Scientist: How does a helical binder grip a surface where greasy side chains lie among charged ones? It has to bury the former without stranding the latter away from water or a partner. Our target is a SWIM zinc finger family protein from Desulfurococcus sp., and the binder is a 68-residue minibinder.

Target: MDVKDTRLKLEEDASRGVEARSVLPLVYEHRFVRLKTPGDRDIWVYMGPRSDYVVIPGTYCSCMDFSVRVVSRSSYPYCKHLLGLEVALRRNLYRNLEVGESDAVGIVREILSQGFSRTLRRLLK

Starting binder: MEEEFEEEILEEALKQLEFIMALLEILMKSDDLSDRFIKKLKRMWRNMNRWKKEVRERWIEEIFKEKD

Predicted complex (target, then binder):
């Protein structure tokens, strides 16, 4: 499977049906956060109970499931975080956080290096 | 009415992948991280680089699709 398959399958499954319903708990729990930066760059984050992930709408997620099943093994077109973000976008059910560039970089660095962003939680309080 | 096009989505995704990969490159040079963790970051970088190549190929296809 490739990027085309990921894009097509997400469009299909995010509409209505069993797959879209399966990610509704993530969406209604408001686990998706849009980091709005001064340069009009949006950075999307999935906030989990134990782990955070950087998510690129319709394209990429930093989670292990995406890395293994989608990119390395090509055995599935997306992870639940990618599908969840597609549903959240369509339902406008995500949080917005305006951040400076240094905080945005800091949050992403924390997620990549530690798997969890304490800075993100501090700013959302 | 002009809607968001697949070309623009893929271009933005490339920019974001490049941004994240640049941060990974900085982190991999850090003296503060263990060798085991740096190996994990290098695996993530290779995984992202492979995916970025596919996104770029798809983006190029979208550009030329509209010219045909």
């Amino acid at each position: 499977m490739d990027v085309k398959d990921t894009r097509l399958k997400l469009e299909e499954d995010a509409s209505r049906g069993v797959e879209a319903r399966s990610v509704l708990p993530l969406v209604y729990e408001h686990r998706f956060v849009r980091l709005k930066t001064p340069g009009d760059r949006d950075i999307w984050v999935y906030m989990g109970p134990r782990s955070d992930y950087v998510v690129i709408p319709g394209t990429y997620c930093s989670c292990m499931d995406f890395s293994v099943r989608v990119v390395s093994r090509s055995s599935y077109p997306y992870c639940k975080h990618l599908l969840g973000l597609e549903v959240a976008l369509r339902r406008n059910l995500y949080r917005n956080l305006e951040v400076g560039e240094s905080d945005a970089v800091g949050i992403v660095r924390e997620i990549l290096s530690q798997g969890f962003s304490r800075t993100l939680r501090r700013l959302l309080k | 009415m002009e809607e968001e096009f697949e070309e623009e989505i893929l271009e933005e995704a490339l920019k974001q992948l490049e941004f994240i990969m640049a941060l990974l490159e900085i982190l991999m040079k850090s003296d503060d991280l263990s060798d085991r963790f740096i190996k994990k970051l290098k695996r993530m970088w290779r995984n992202m680089n492979r995916w970025k190549k596919e996104v770029r190929e798809r983006w190029i296809e979208e550009i030329f699709k509209e010219k045909d």

Colleague: Every structure and binding outcome here is computed, with no measured affinity behind it. Each variant carries substitutions in the binder and is compared with the reference, the best design up to that point.

Scientist: Rate valine in place of Leu10 as positive, negative or null for affinity.

Colleague: Strongly negative, by prediction. Leu10, in the binder's first helix, grazes target Val3 and Arg7; the shorter valine grazes only Arg7. Binder Ile20 also loses target Ile56 and Leu112. Valine suits helices less well, which may disturb packing farther along.

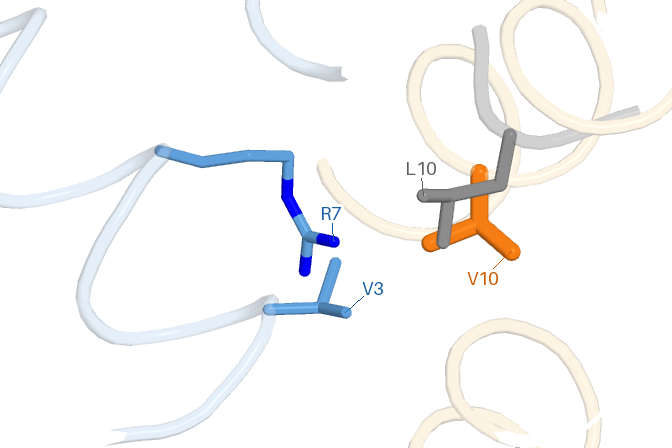
Valine in place of Leu10 near target Val3 and Arg7, with the old side chain gray, the new one orange and target residues blue. Each close-up shows one of several predicted models, with close polar atoms joined by dashes; a bond that most other predictions lack is treated as absent in the text.

Scientist: Leucine in place of Ala13 would impair recognition of the target. True?

Colleague: True, and severely, in the prediction. Ala13 rests against target Thr59, whereas leucine lies against Arg7, and binder Leu17 loses target Tyr60. I infer that this spot has little room for a larger side chain.

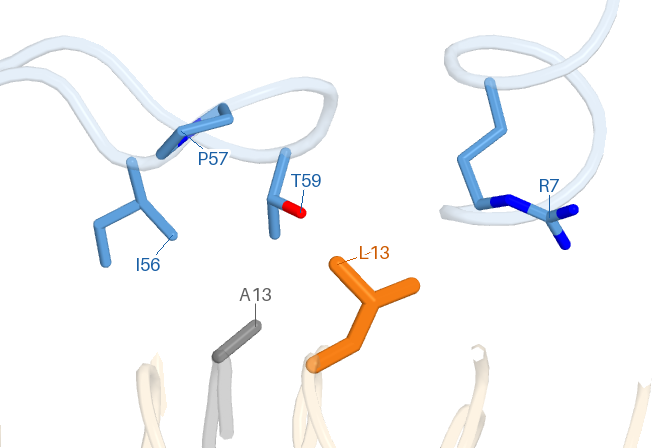
Leucine in place of Ala13, with target Arg7, Ile56, Pro57 and Thr59.

Scientist: Proline in place of Arg58: good idea or bad for binding?

Colleague: Bad; predicted binding drops sharply. Arg58, in the second helix, lies against target Lys4, but the variant has no reliable modelled placement. Proline lacks the backbone hydrogen that helices use for bonding, so it may distort this one.

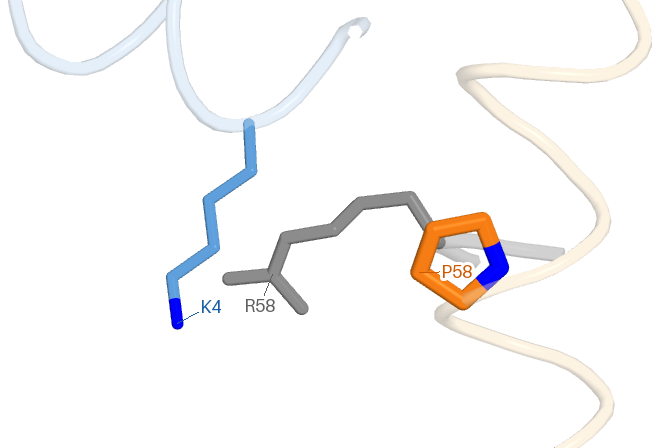
Proline in place of Arg58, overlaid on the earlier pose near target Lys4.

Scientist: How would you rate threonine in place of Ile26?

Colleague: Positive for predicted affinity. Ile26, in the first helix, makes no lasting target contact, while threonine's hydroxyl hydrogen-bonds to target Arg109. Binder Leu27 also settles against that arginine. Giving a charged group a polar partner plausibly helps. This variant becomes the reference.

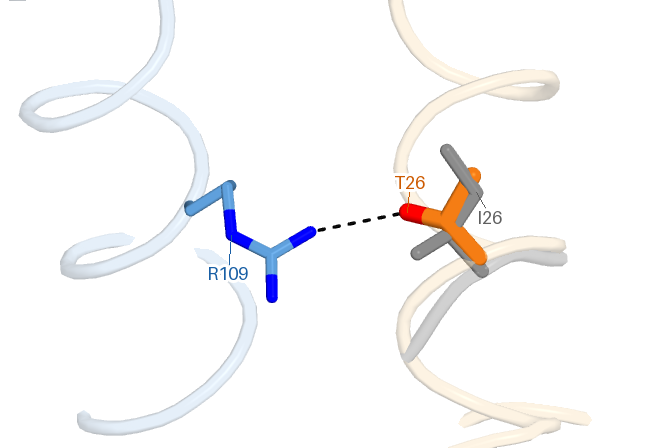
Threonine in place of Ile26, beside target Arg109.

Scientist: Suppose I say recognition suffers with glutamine in place of Leu17, phenylalanine in place of Leu23, alanine in place of Leu27 and tryptophan in place of Arg58.

Colleague: The prediction agrees, by a wide margin. No dependable pose emerges. In the reference, Leu17 covers target Ile56 and Tyr60, Leu23 covers Val105 and Val108, and Leu27 meets Arg109 and Ser113. Changing their polarity and size may spoil that fit, but no single substitution can be blamed.

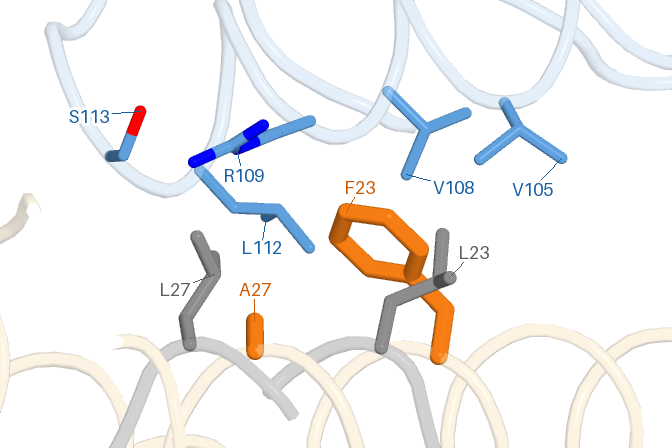
Phenylalanine in place of Leu23 and alanine in place of Leu27, with target Val105, Val108, Arg109, Leu112 and Ser113.

Scientist: Good or bad: arginine in place of Glu6, arginine in place of Gln16, isoleucine in place of Leu27 and threonine in place of Val55?

Colleague: Good; predicted affinity rises. The binder shifts, and Ile27 meets target Val105 and Val108 while retaining Arg109. Thr55 adds a hydrogen bond to the backbone of target Val3, and Arg16 keeps Ile56. Position 6 gives up a salt bridge to target Arg7 and approaches the like-charged Lys4, so the gains apparently outweigh a cost. All four enter the reference, sharing the credit.

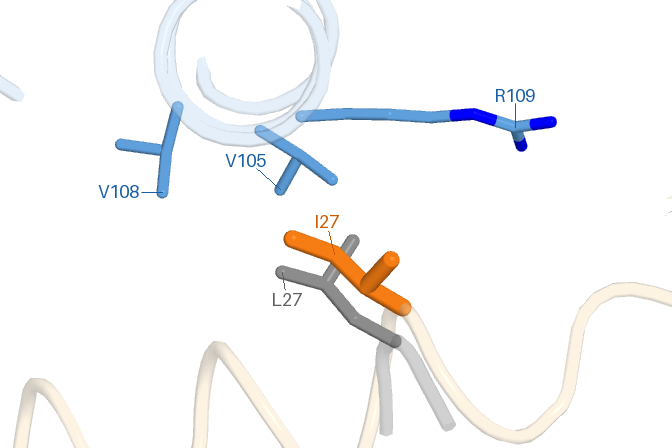
Isoleucine in place of Leu27 by target Val105, Val108 and Arg109, with the old binder overlaid on the new pose.

Scientist: Your rating for isoleucine in place of Met44, tyrosine in place of Trp51 and glutamine in place of Glu54?

Colleague: Null, most likely. Along the second helix, Ile44 keeps target Leu112 but loses Ser62. Tyr51 gives up target Tyr60 and a hydrogen bond to Thr59's backbone, bonding instead to Thr6 and Asp2's backbone. Gln54 bonds to target Met1's backbone. The exchanges seem to cancel, and the reference stands.

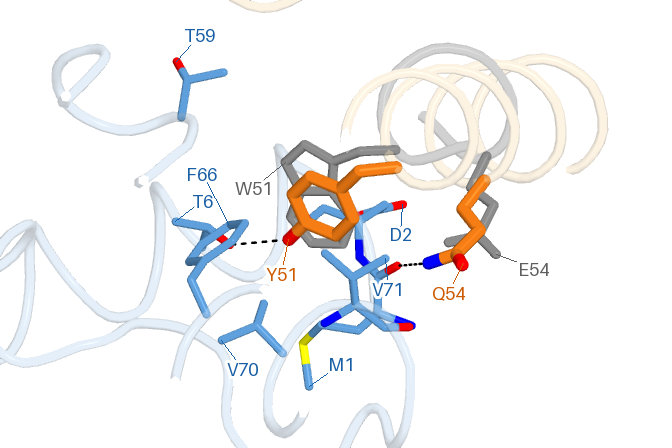
Tyrosine in place of Trp51 and glutamine in place of Glu54, with target Met1, Asp2, Thr6, Thr59 and Phe66.

Scientist: True or false: recognition weakens with threonine in place of Asp32, leucine in place of Phe37 and tryptophan in place of Arg58.

Colleague: True, as modelled. Asp32, in the binder's loop, loses its salt bridge to target Arg109. Leu37 keeps target Ser113 but misses Arg109 and Leu112. Trp58 touches target Asp2 and Lys4 but cannot reproduce arginine's salt bridges to Asp2 and Asp5. Any of these losses could contribute.

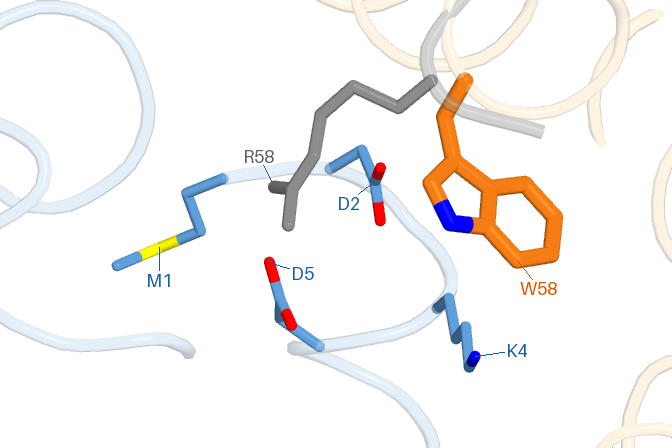
Tryptophan in place of Arg58, with target Met1, Asp2, Lys4 and Asp5.

Scientist: Is it a good idea to put aspartate in place of Ile9, leucine in place of Arg16 and glutamate in place of Met44?

Colleague: No, predicted binding falls. Asp9 only brushes target Arg7, where isoleucine lay snugly, and Leu16 keeps Ile56. Glu44 gains a hydrogen bond to target Tyr60 but puts a charge beside Leu112, perhaps at the cost of shedding water.

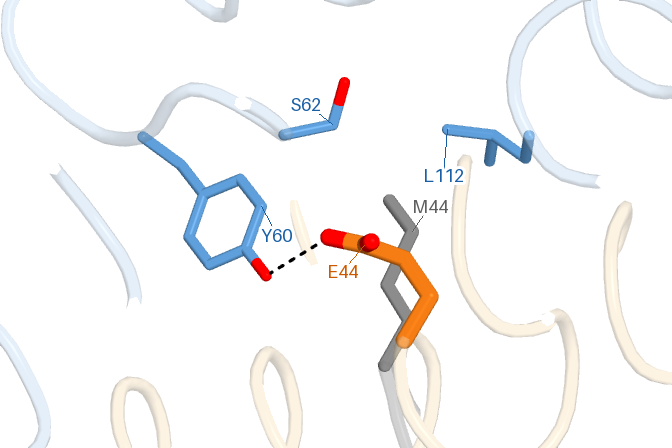
Glutamate in place of Met44, with target Tyr60, Ser62 and Leu112.

Scientist: Rate isoleucine in place of Phe5, leucine in place of Arg6, tyrosine in place of Arg16 and aspartate in place of Arg58.

Colleague: Very negative, computationally. Position 5 stays off the interface, Leu6 still meets target Lys4, and Tyr16 adds contacts with Arg41 and Asp42's backbone. Asp58, however, replaces salt bridges with a like charge beside target Asp2. That repulsion is a plausible cause, though it isn't isolated.

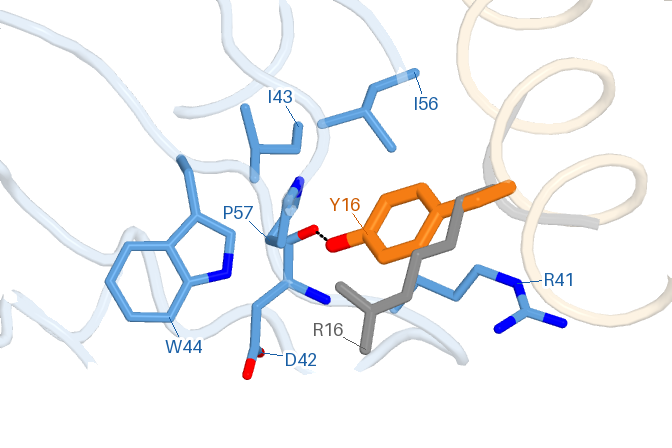
Tyrosine in place of Arg16, with target Arg41, Asp42 and Ile56.

Scientist: Glutamate in place of Ile9 would impair recognition. True?

Colleague: True, according to the prediction. Glutamate trades packing against target Arg7 for a salt bridge, while distant binder Asn47 loses its hydrogen bonds to target Tyr60 and Ser67. An exposed ion pair competes with water and may be worth less than covering arginine's hydrocarbon stem.

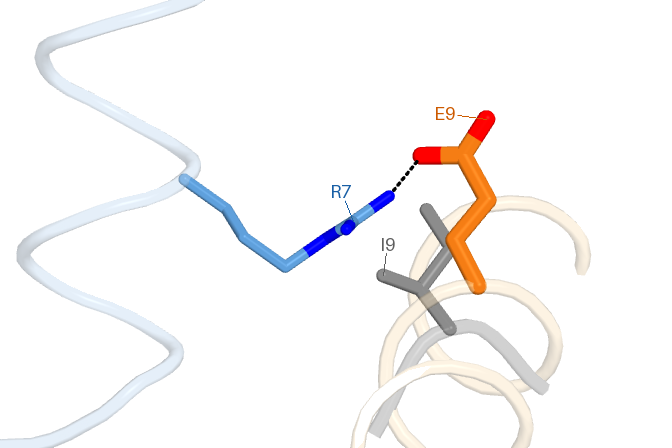
Glutamate in place of Ile9, beside target Arg7.

Scientist: Good or bad: isoleucine in place of Phe5, threonine in place of Ala13, glutamine in place of Arg16 and leucine in place of Asn47?

Colleague: Bad; modelled binding declines. Ile5 makes no steady contact and Gln16 keeps target Ile56. Thr13 only skims target Thr59, again suggesting a spot sized for alanine. Leu47 retains target Val71 but cannot make asparagine's hydrogen bonds to Tyr60 and Ser67's backbone.

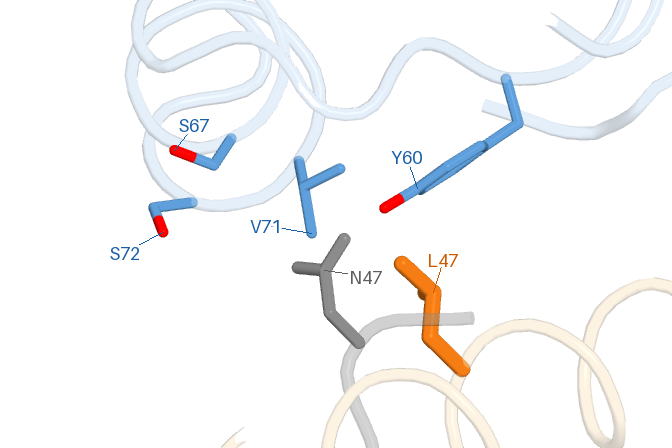
Leucine in place of Asn47, with target Tyr60, Ser67, Val71 and Ser72.

Scientist: Positive, negative or null: tyrosine in place of Glu2, alanine in place of Leu10, isoleucine in place of Arg16 and isoleucine in place of Leu41?

Colleague: Heavily negative, in the prediction. The variant finds no convincing pose. In the reference, Glu2 is off the interface, Leu10 meets target Val3 and Lys4, Arg16 meets Ile56, and Leu41 meets Leu112. Shortening Leu10 is suspect, given the valine result, but the others may contribute.

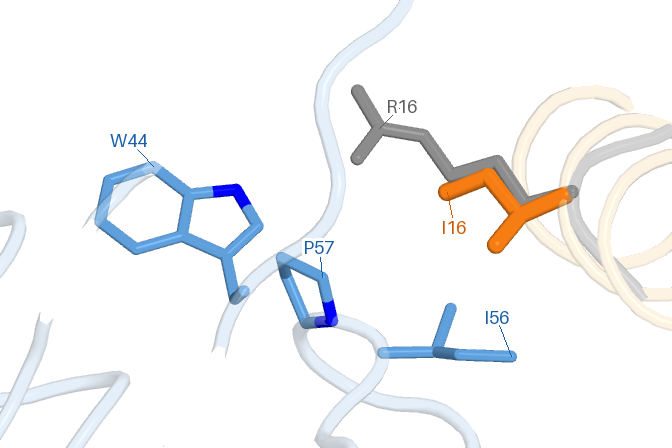
Isoleucine in place of Arg16, with target Trp44, Ile56 and Pro57.

Scientist: Would recognition suffer with leucine in place of Ile20, phenylalanine in place of Trp51 and tryptophan in place of Arg58?

Colleague: No, it is predicted to improve. Leu20 extends from target Ile56 to Ile43, Val54 and Tyr60, a broad hydrophobic patch. The smaller Phe51 loses the bond to target Thr59 but keeps Val3, Tyr60 and Phe66. Trp58 trades salt bridges for packing on target Lys4, Arg7 and Leu8, while binder Arg6 leaves Lys4 and pairs with Glu11. Tryptophan at 58 also appeared in weaker variants, so its company seems to matter. This set becomes the reference.

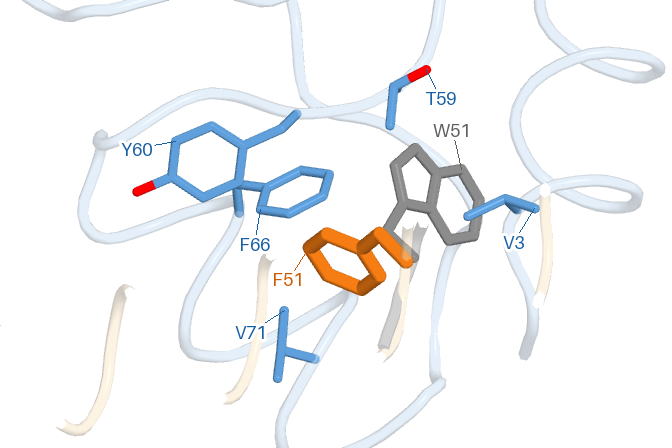
Phenylalanine in place of Trp51 by target Val3, Tyr60 and Phe66, with the old binder overlaid on the new pose.

Scientist: Glutamine in place of Glu54: good idea or bad?

Colleague: Neither, really; predicted binding holds steady. Both residues lie against target Asp2 and Val3 and hydrogen-bond to Val3's backbone, so the charge seems dispensable. The reference keeps glutamate.

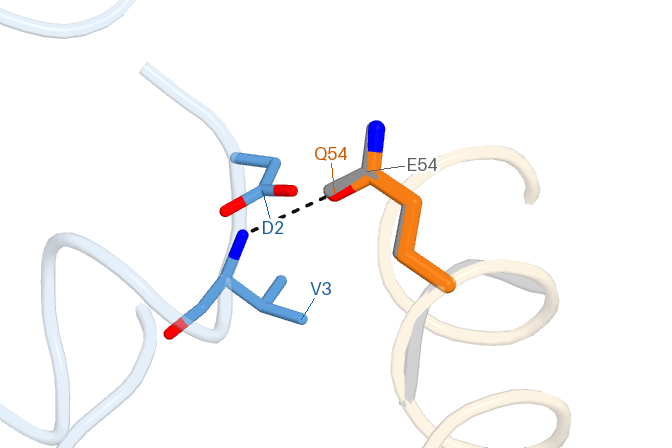
Glutamine in place of Glu54, with target Asp2 and Val3.

Scientist: And your rating for lysine in place of Arg6?

Colleague: Null, most likely. Lysine loses the salt bridge to target Glu11 and just grazes Leu8, suggesting that this ion pair adds little. Arginine stays.

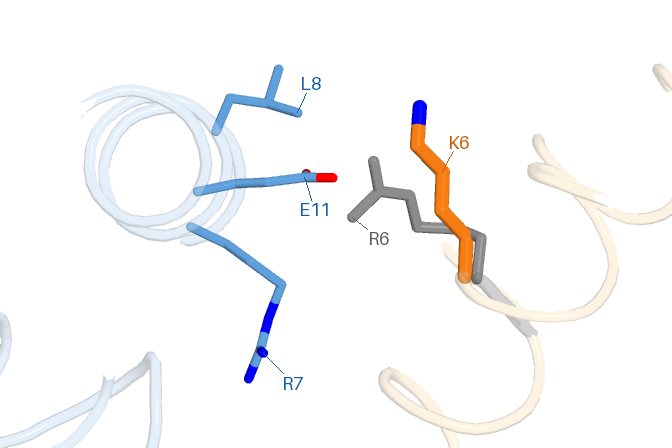
Lysine in place of Arg6, with target Arg7, Leu8 and Glu11.

Scientist: Isoleucine in place of Leu23 would impair recognition. True?

Colleague: Not true; predicted recognition stays level. Isoleucine keeps target Val105 and adds Ile43 and Val108, without evident benefit. Either branched hydrocarbon seems to serve, and leucine stays.

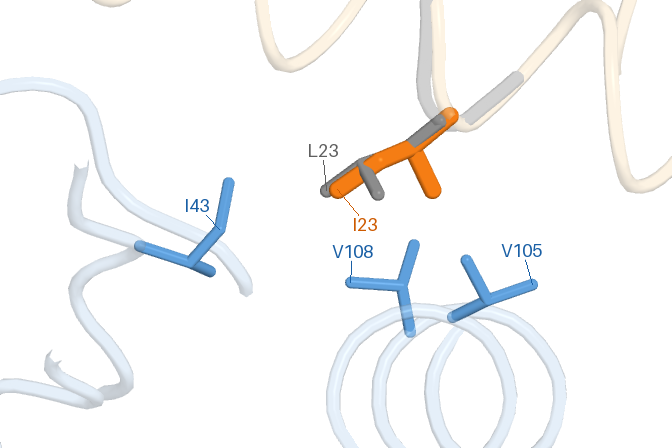
Isoleucine in place of Leu23, with target Ile43, Val105 and Val108.

Scientist: Good or bad: glutamine in place of Leu10, tyrosine in place of Arg16, arginine in place of Leu24 and tyrosine in place of Phe51?

Colleague: Bad; predicted binding falls steeply, with no trustworthy pose. Tyrosine cannot keep Arg16's salt bridge to target Asp42. The others add polarity where Leu10 grazes target Arg7, Leu24 grazes Leu112, and Phe51 meets Val3, Tyr60 and Phe66. Tyr51 was tolerated in an earlier combination, and the blame can't be divided.

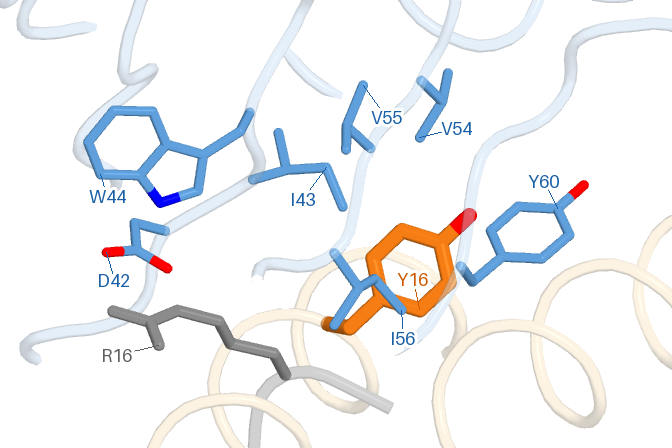
Tyrosine in place of Arg16, overlaid on the earlier pose near target Asp42, Ile43, Trp44 and Ile56.

Scientist: Which design is best overall?

Colleague: The one carrying Arg6, Arg16, Leu20, Thr26, Ile27, Phe51, Thr55 and Trp58. It is predicted to bind far better than the start, with a confidently modelled interface.

Its sequence: MEEEFREEILEEALKRLEFLMALLETIMKSDDLSDRFIKKLKRMWRNMNRFKKETREWWIEEIFKEKD

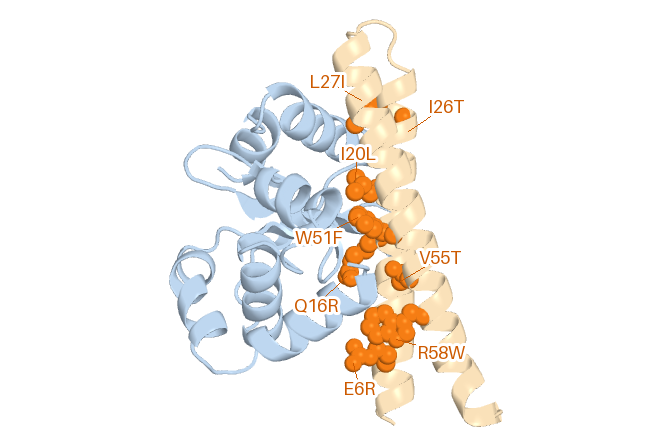
The final complex, with the target pale blue, the binder pale orange and side chains that differ from the start as orange spheres.

Scientist: So what does this target want from a binder?

Colleague: The predictions favor aliphatic side chains at binder positions 17, 20, 23 and 27, covering the target's surface from Ile43 and Ile56 to Val105 and Val108. They favor an aromatic at 51 against target Tyr60 and Phe66, with Phe37 and Met44 against Leu112. Binder Arg16 and Asp32 supply partners for target Asp42 and Arg109, though neither is tested alone. Threonine suits 26, even though it ends up against target Val105, and tryptophan suits 58 alongside Leu20 and Phe51.

They also favor keeping Ile9, Leu10 and a small Ala13, while allowing conservative swaps at 6, 23 and 54. The things to avoid are acids at 9, shorter or polar residues at 10, bulk at 13, and proline or probably aspartate at 58.